The target was rhodniin, a thrombin inhibitor from Rhodnius prolixus: EGGEPCACPHALHRVCGSDGETYSNPCTLNCAKFNGKPELVKVHDGPCEPDEDEDVCQECDGDEYKPVCGSDDITYDNNCRLECASISSSPGVELKHEGPCRT

The starting design was an 83-residue minibinder: SNFSLKEKYRMMRRFLNRLYVLIYKGRGDEAVKEVLKFAKNFSKDDLKLYIFLLSQFIKRLPKEDKKYAEKMQKELEKLKARL

Here is the predicted structure of the unmutated complex.
């Protein structure tokens, strides 16, 4: 936003507020909390409604990079991505081992 | 009848958002009861998606709501038993 009531970065990291509004980042949500919505909290990362182009595994965007190897011999960015793949792109895949698949 | 995986995901994500709002408003025990009710007539494929999303929801609950996370984890185990 323009002006000085909240000095928030312009980085886009959308979050969904308990008021049903999508905020551009956690700072803008906190700004709204302290400027008239004291009960406001983040209900999840990402917009309140998924974008039409989002895949189901966007649910994992908040997880850190900690690669694992699936039983399909695909390296997944983290266990969340492996679990999501097991219900989508690679049905039934299980954890083979932690760390990336060996070449 | 031809709901895509993305449409089912949206429905379940909206439901979980409503559960969090209930918890936030002090109605967490009602939210816990809704976990199994929402999945009453789910197919096994729907149940797998729901279990994934619910497990992430539980894991990400704030520390102050951990008593409800524990209760929801018990309900999650009941859902897994239906597979």
């Amino acid at each position: 936003e323009g002006g000085e009531p909240c000095a928030c970065p312009h980085a886009l990291h959308r979050v969904c507020g308990s008021d049903g509004e999508t905020y551009s980042n956690p700072c803008t949500l906190n700004c709204a909390k302290f400027n008239g919505k004291p009960e406001l909290v983040k209900v999840h990362d990402g917009p309140c409604e998924p974008d039409e182009d989002e895949d189901v595994c966007q649910e994992c965007d908040g997880d850190e990079y900690k690669p694992v190897c699936g039983s399909d011999d695909i390296t997944y960015d983290n266990n969340c991505r492996l679990e999501c793949a097991s219900i989508s792109s690679s049905p039934g895949v299980e954890l083979k081992h932690e760390g990336p698949c060996r070449t | 009848s031809n709901f895509s995986l993305k449409e089912k995901y949206r429905m379940m994500r909206r439901f979980l958002n409503r559960l969090y709002v209930l918890i936030y408003k002090g109605r967490g025990d009602e939210a816990v009861k809704e976990v199994l009710k929402f999945a009453k007539n789910f197919s096994k494929d729907d149940l797998k998606l729901y279990i994934f999303l619910l497990s992430q929801f539980i894991k990400r609950l704030p520390k102050e709501d951990k008593k409800y996370a524990e209760k929801m984890q018990k309900e999650l185990e009941k859902l897994k038993a239906r597979l």

The site combined an acidic stretch of rhodniin, from E49 to D63, with strand residues V43 and H44 and a helical patch around C80, C84 and I87. The binder faced it with helices 1 and 3. Every structure and outcome here came from computation, and none from measurement.

## Candidate 1: R60D

We begin on helix 3, where R60 formed salt bridges with target E59 and D63. With aspartate there, computed binding went down. D60 held no steady contact, probably because those acids repelled it, and the starting design remained the current lead.

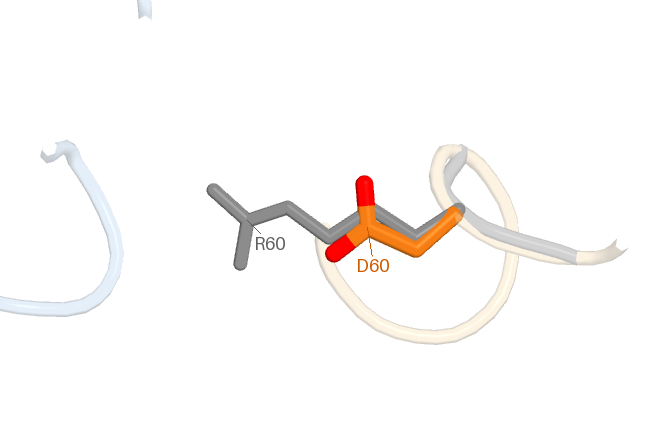
R60D, with the old binder overlaid on the new pose, the old side chain gray and the new orange; target residues, blue in other close-ups, are too distant to appear. Each close-up shows one of several predicted models, with close polar atoms joined by dashes; a bond that most other predictions lack is treated as absent in the text.

## Candidate 2: Y9F, Q56R, E64K

Y9 lay against target P50 and V56 and hydrogen-bonded to E59, Q56 touched target C80, and loop residue E64 had no steady partner. The candidate was predicted to bind slightly more tightly and became the current lead.

F9 kept the nonpolar contacts. R56 kept target C80 while adding a salt bridge to D63 and a hydrogen bond to the E59 backbone, although binder R60 lost its own D63 bridge. The arginine plausibly helped, but this comparison could not apportion credit.

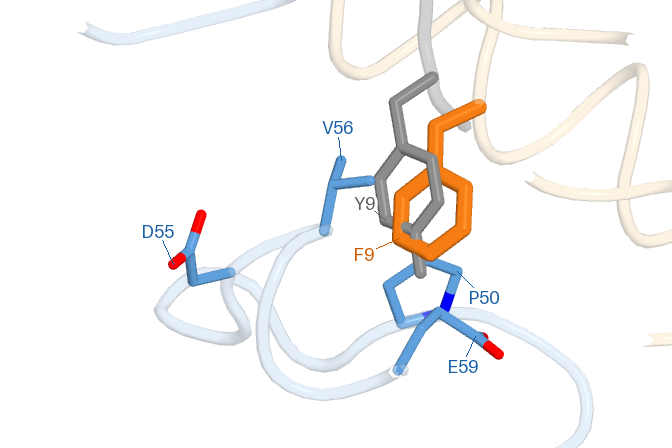
Y9F beside target P50, D55, V56 and E59.

## Candidate 3: F9R, Y20F

On helix 1, F9 rested on target P50 and V56, and Y20 on target V43. The modelled interaction got far weaker. No reliable pose emerged, so the idea that a charge suited the P50/V56 surface poorly was only an inference.

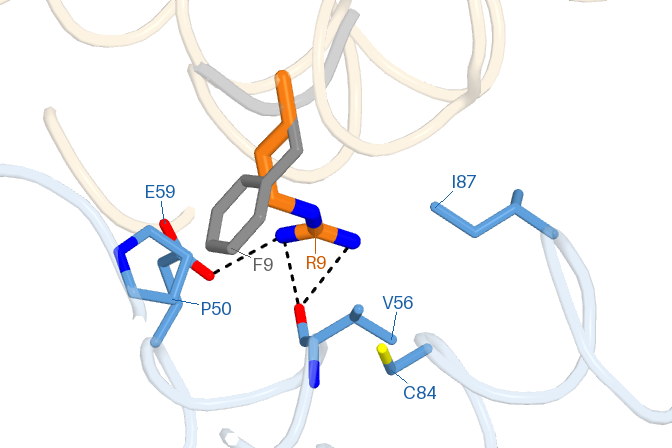
F9R among target P50, V56, E59, C84 and I87.

## Candidate 4: L5F

Early in helix 1, L5 of the current lead only grazed target I87. Computed binding went up with phenylalanine, and this replacement was carried forward. F5 settled against target V56, suggesting that the larger ring reached nonpolar surface that leucine covered poorly.

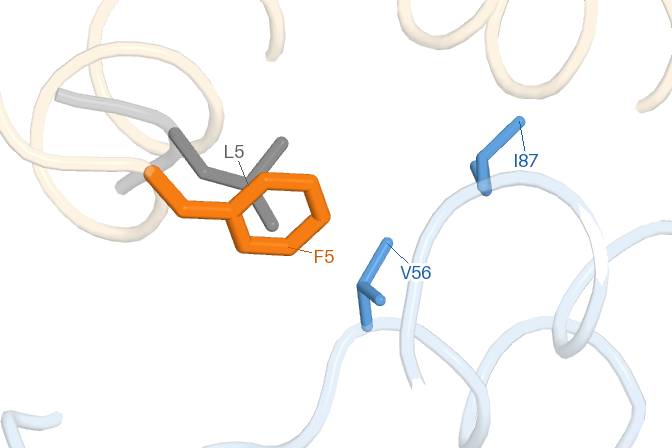
L5F near target V56 and I87.

## Candidate 5: F9K, R60H

F9 covered target P50 and V56, while R60 held target E59 by both backbone and side chain. This candidate was expected to be a much weaker binder. It could not be placed with confidence; losing either the ring or the dependable positive charge might have been responsible.

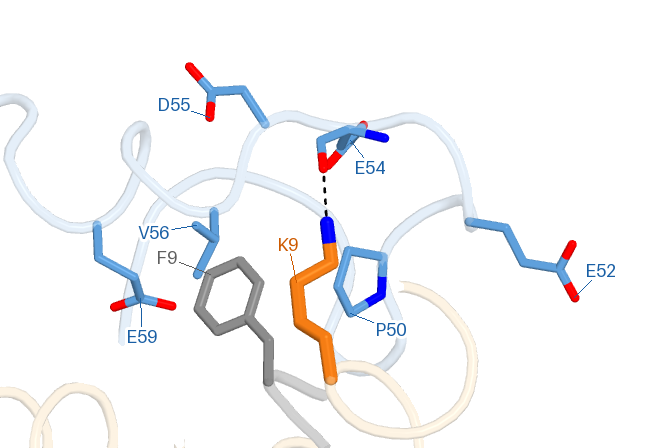
F9K with target residues including P50, V56 and E59.

## Candidate 6: F52K

On helix 3, F52 nestled among target E59, C60, C80, E83, C84 and I87. With lysine, computed binding went down sharply. No dependable pose remained, and the likely reason was that a flexible, charged chain could not substitute for a ring in this largely nonpolar hollow.

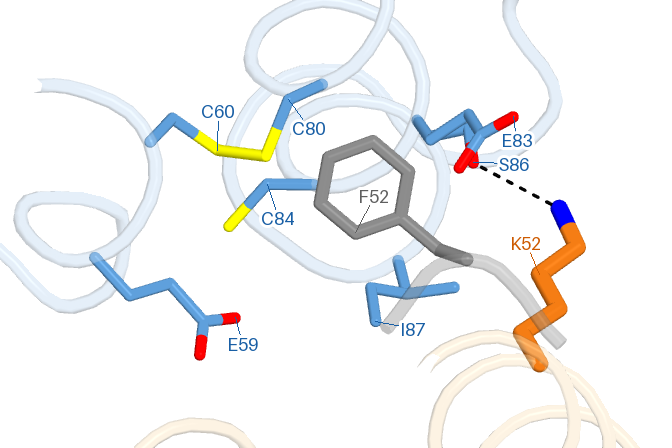
F52K amid target residues including C60, C80, C84 and I87.

## Candidate 7: F9R, R13F

F9 touched target P50 and V56; one turn along, R13 touched target P50 and paired with E54. The candidate was predicted to bind more weakly.

R9 retained both contacts and hydrogen-bonded to the target backbone at D55 and V56, while F13 met target P50 and E59. Arginine could therefore fit at position 9, but exchanging ring and charge apparently matched the surface less well.

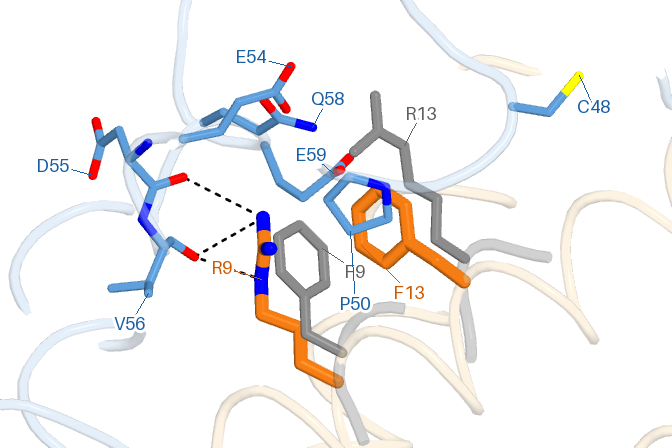
F9R and R13F facing target P50, E54, D55, V56 and E59.

## Candidate 8: R56Q

R56 engaged target D63, C80 and the E59 backbone. When the original glutamine returned, the modelled interaction got much weaker. Q56 kept only target C80, and binder R60 lost its salt bridge to target E59. This isolated one replacement from candidate 2: arginine mattered in the current lead, probably through its charge and reach.

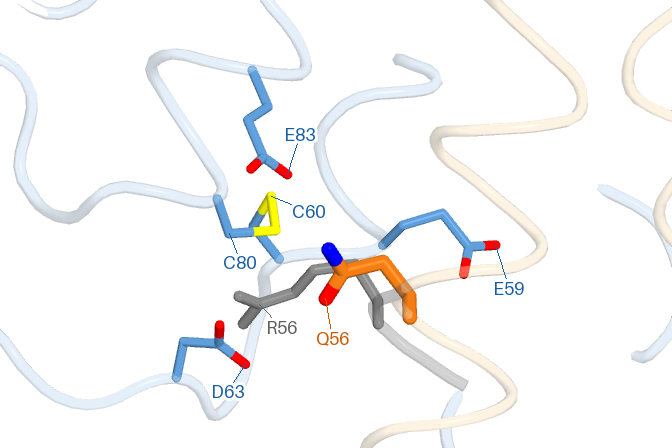
R56Q near target E59, D63 and C80.

## Candidate 9: R14Q, Y20F

On helix 1, R14 paired with target E49, and Y20 leaned on target V43. Computed binding went down. Q14 still hydrogen-bonded to target E49, and F20 touched target V41 and V43. Giving up the salt bridge was a plausible cost, though neither replacement was tested alone.

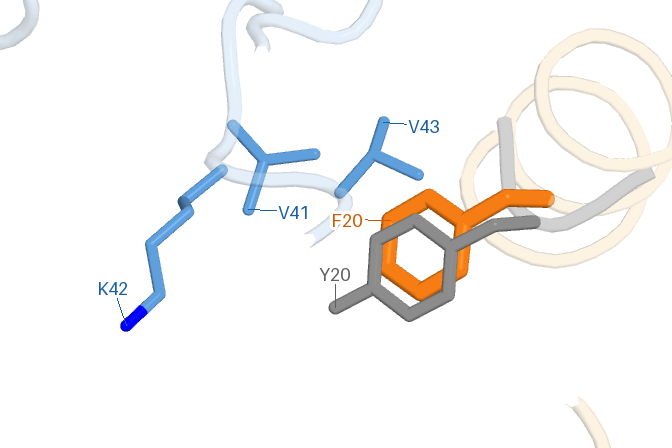
Y20F beside target V41, K42 and V43.

## Candidate 10: F5I, R56I

F5 sat against target V56, and R56 linked target E59, D63 and C80. With isoleucine at both positions, the design was expected to be a weaker binder. I5 met target S88 instead, and I56 touched target E59 without polar bonds. Both branched chains may have been too short for the former partners.

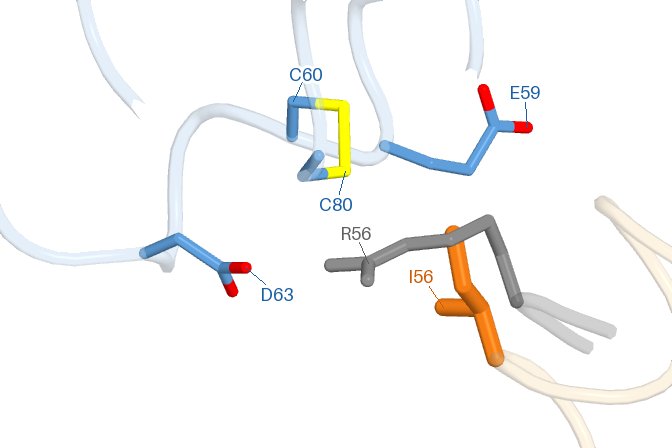
R56I with target E59, C60, D63 and C80.

## Candidate 11: R56M, R60H

Both arginines hydrogen-bonded to the target's E59 backbone, with R56 also bridging to target D63 and R60 to target E59. The modelled interaction got far weaker. There was no trustworthy pose to inspect, but stripping positive charge from beside these acids was the likely cause.

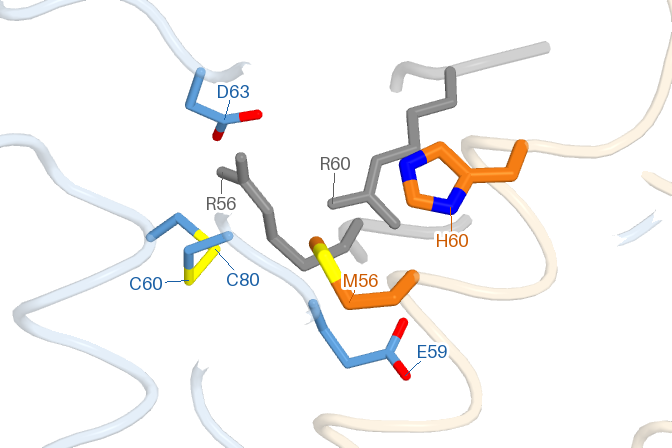
R56M and R60H opposite target E59, C60, D63 and C80.

## Candidate 12: R13Y, R14Q

R13 contacted target P50 and E54, and R14 paired with target E49. This candidate was predicted to bind much more weakly.

Y13 turned to target H44 and C48, and Q14 hydrogen-bonded to target E49. Both salt bridges vanished, and binder F9 and R10 left target P50, suggesting that helix 1 had loosened from the acidic loop.

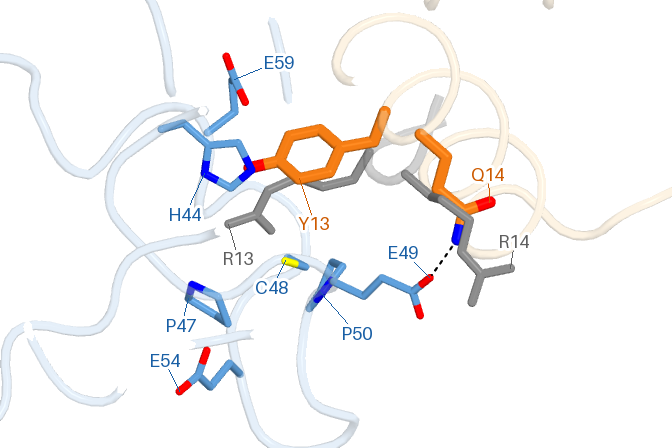
R13Y and R14Q near target H44, C48, E49, P50 and E54.

## Candidate 13: N17S

N17, on helix 1, hydrogen-bonded to target H44 and the C48 backbone. With serine, computed binding went down. S17 merely brushed target C16, H44 and C48, presumably being too short to preserve those bonds.

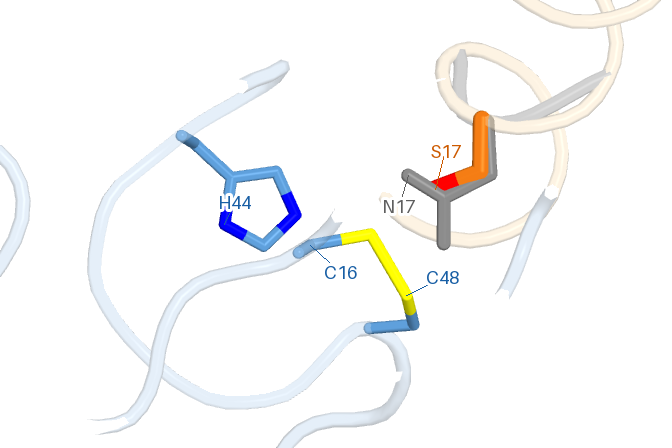
N17S by target C16, H44 and C48, with the old binder overlaid on the new pose.

## Candidate 14: N17M, Y20Q, R60K

N17 bonded to target H44 and C48, Y20 touched target V43, and R60 held target E59. The modelled interaction got weaker.

M17 made nonpolar contact with target C16 and V43, Q20 only skimmed target V41 to V43, and K60 preserved the arginine's bonds. That pointed toward the helix 1 replacements, without proving either responsible.

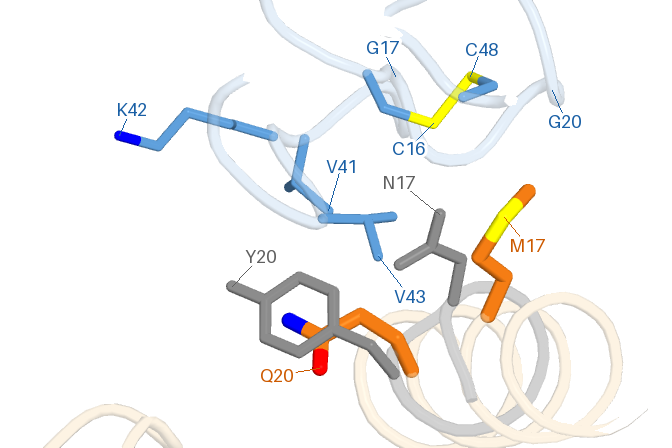
N17M and Y20Q with target C16, V41, V43 and C48.

## Candidate 15: F5Y, R13Y, R60D

F5 met target V56, R13 met target P50 and E54, and R60 held target E59. The result was expected to be a far weaker binder. Its placement was unresolved, but aspartate at 60 had already been unfavorable alone, and losing another positive charge may have compounded that.

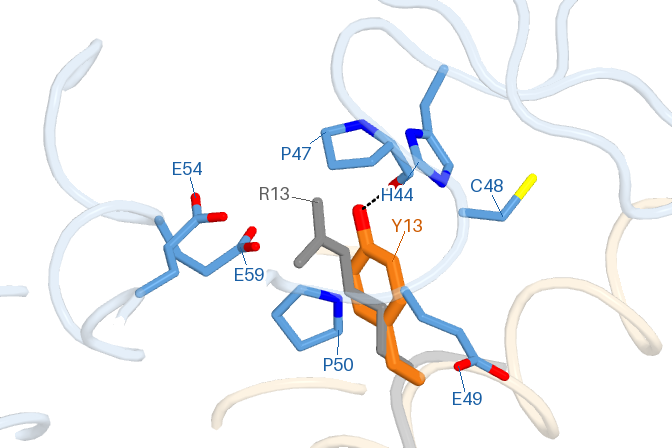
R13Y among target residues including H44, P50, E54 and E59.

## Candidate 16: R13K, Q73K

R13 lay on target P50 and paired with E54, whereas Q73, on helix 4, had no steady contact. The candidate was predicted to bind more tightly and became the current lead.

K13 kept target P50 and formed a salt bridge with E59, while binder N17 exchanged its bond to target H44 for the G20 backbone. K73 found no partner. Lysine may have fitted better at 13, though the added charge at 73 could also have helped from a distance.

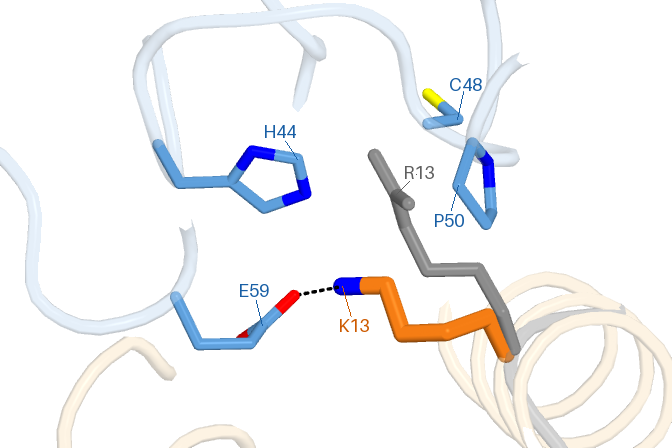
R13K near target H44, C48, P50 and E59, with the old binder overlaid on the new pose.

## Candidate 17: K25Q, M72F

Neither K25 on helix 1 nor M72 on helix 4 steadily touched rhodniin. Computed binding was essentially unchanged, and the current lead stayed. The new side chains also lacked partners, which probably explained the indifference.

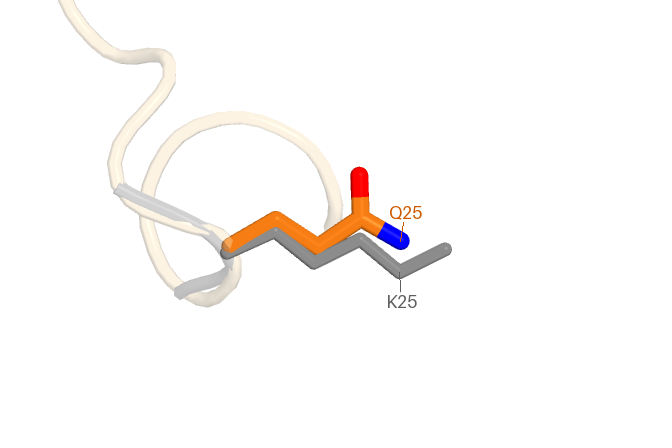
K25Q, with no target residue near enough to draw.

## What the predictions favored

The best design was candidate 16, carrying L5F, Y9F, R13K, Q56R, E64K and Q73K: SNFSFKEKFRMMKRFLNRLYVLIYKGRGDEAVKEVLKFAKNFSKDDLKLYIFLLSRFIKRLPKKDKKYAEKMKKELEKLKARL

It was predicted to bind far more tightly than the start, with moderate confidence in the interface. In this model K64 also paired with target E39, a contact absent when it was introduced.

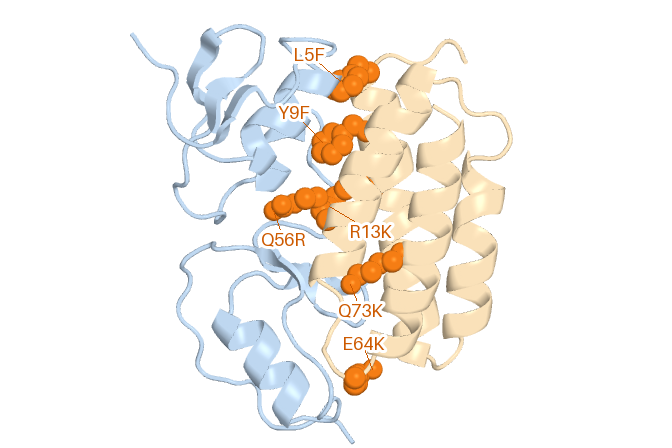
The final complex, with the target pale blue, the binder pale orange and the side chains changed from the start as orange spheres.

So what did rhodniin want? The predictions favored nonpolar rings flanked by positive charge. Binder F52 filled the hollow around target C60, C80, C84 and I87, F5 covered target V56, and F9 spanned target P50 and V56. Binder R56 reached target D63, K13 and R60 paired with target E59, and R14 with target E49. Further along helix 1, they favored asparagine at 17 for hydrogen bonding and a ring at 20 against target V43.

They disfavored lysine at binder position 52, an acid at 60, glutamine at 56 and serine at 17. Combined replacements also argued, less directly, against putting a charge at 9 or removing one from 13 or 14.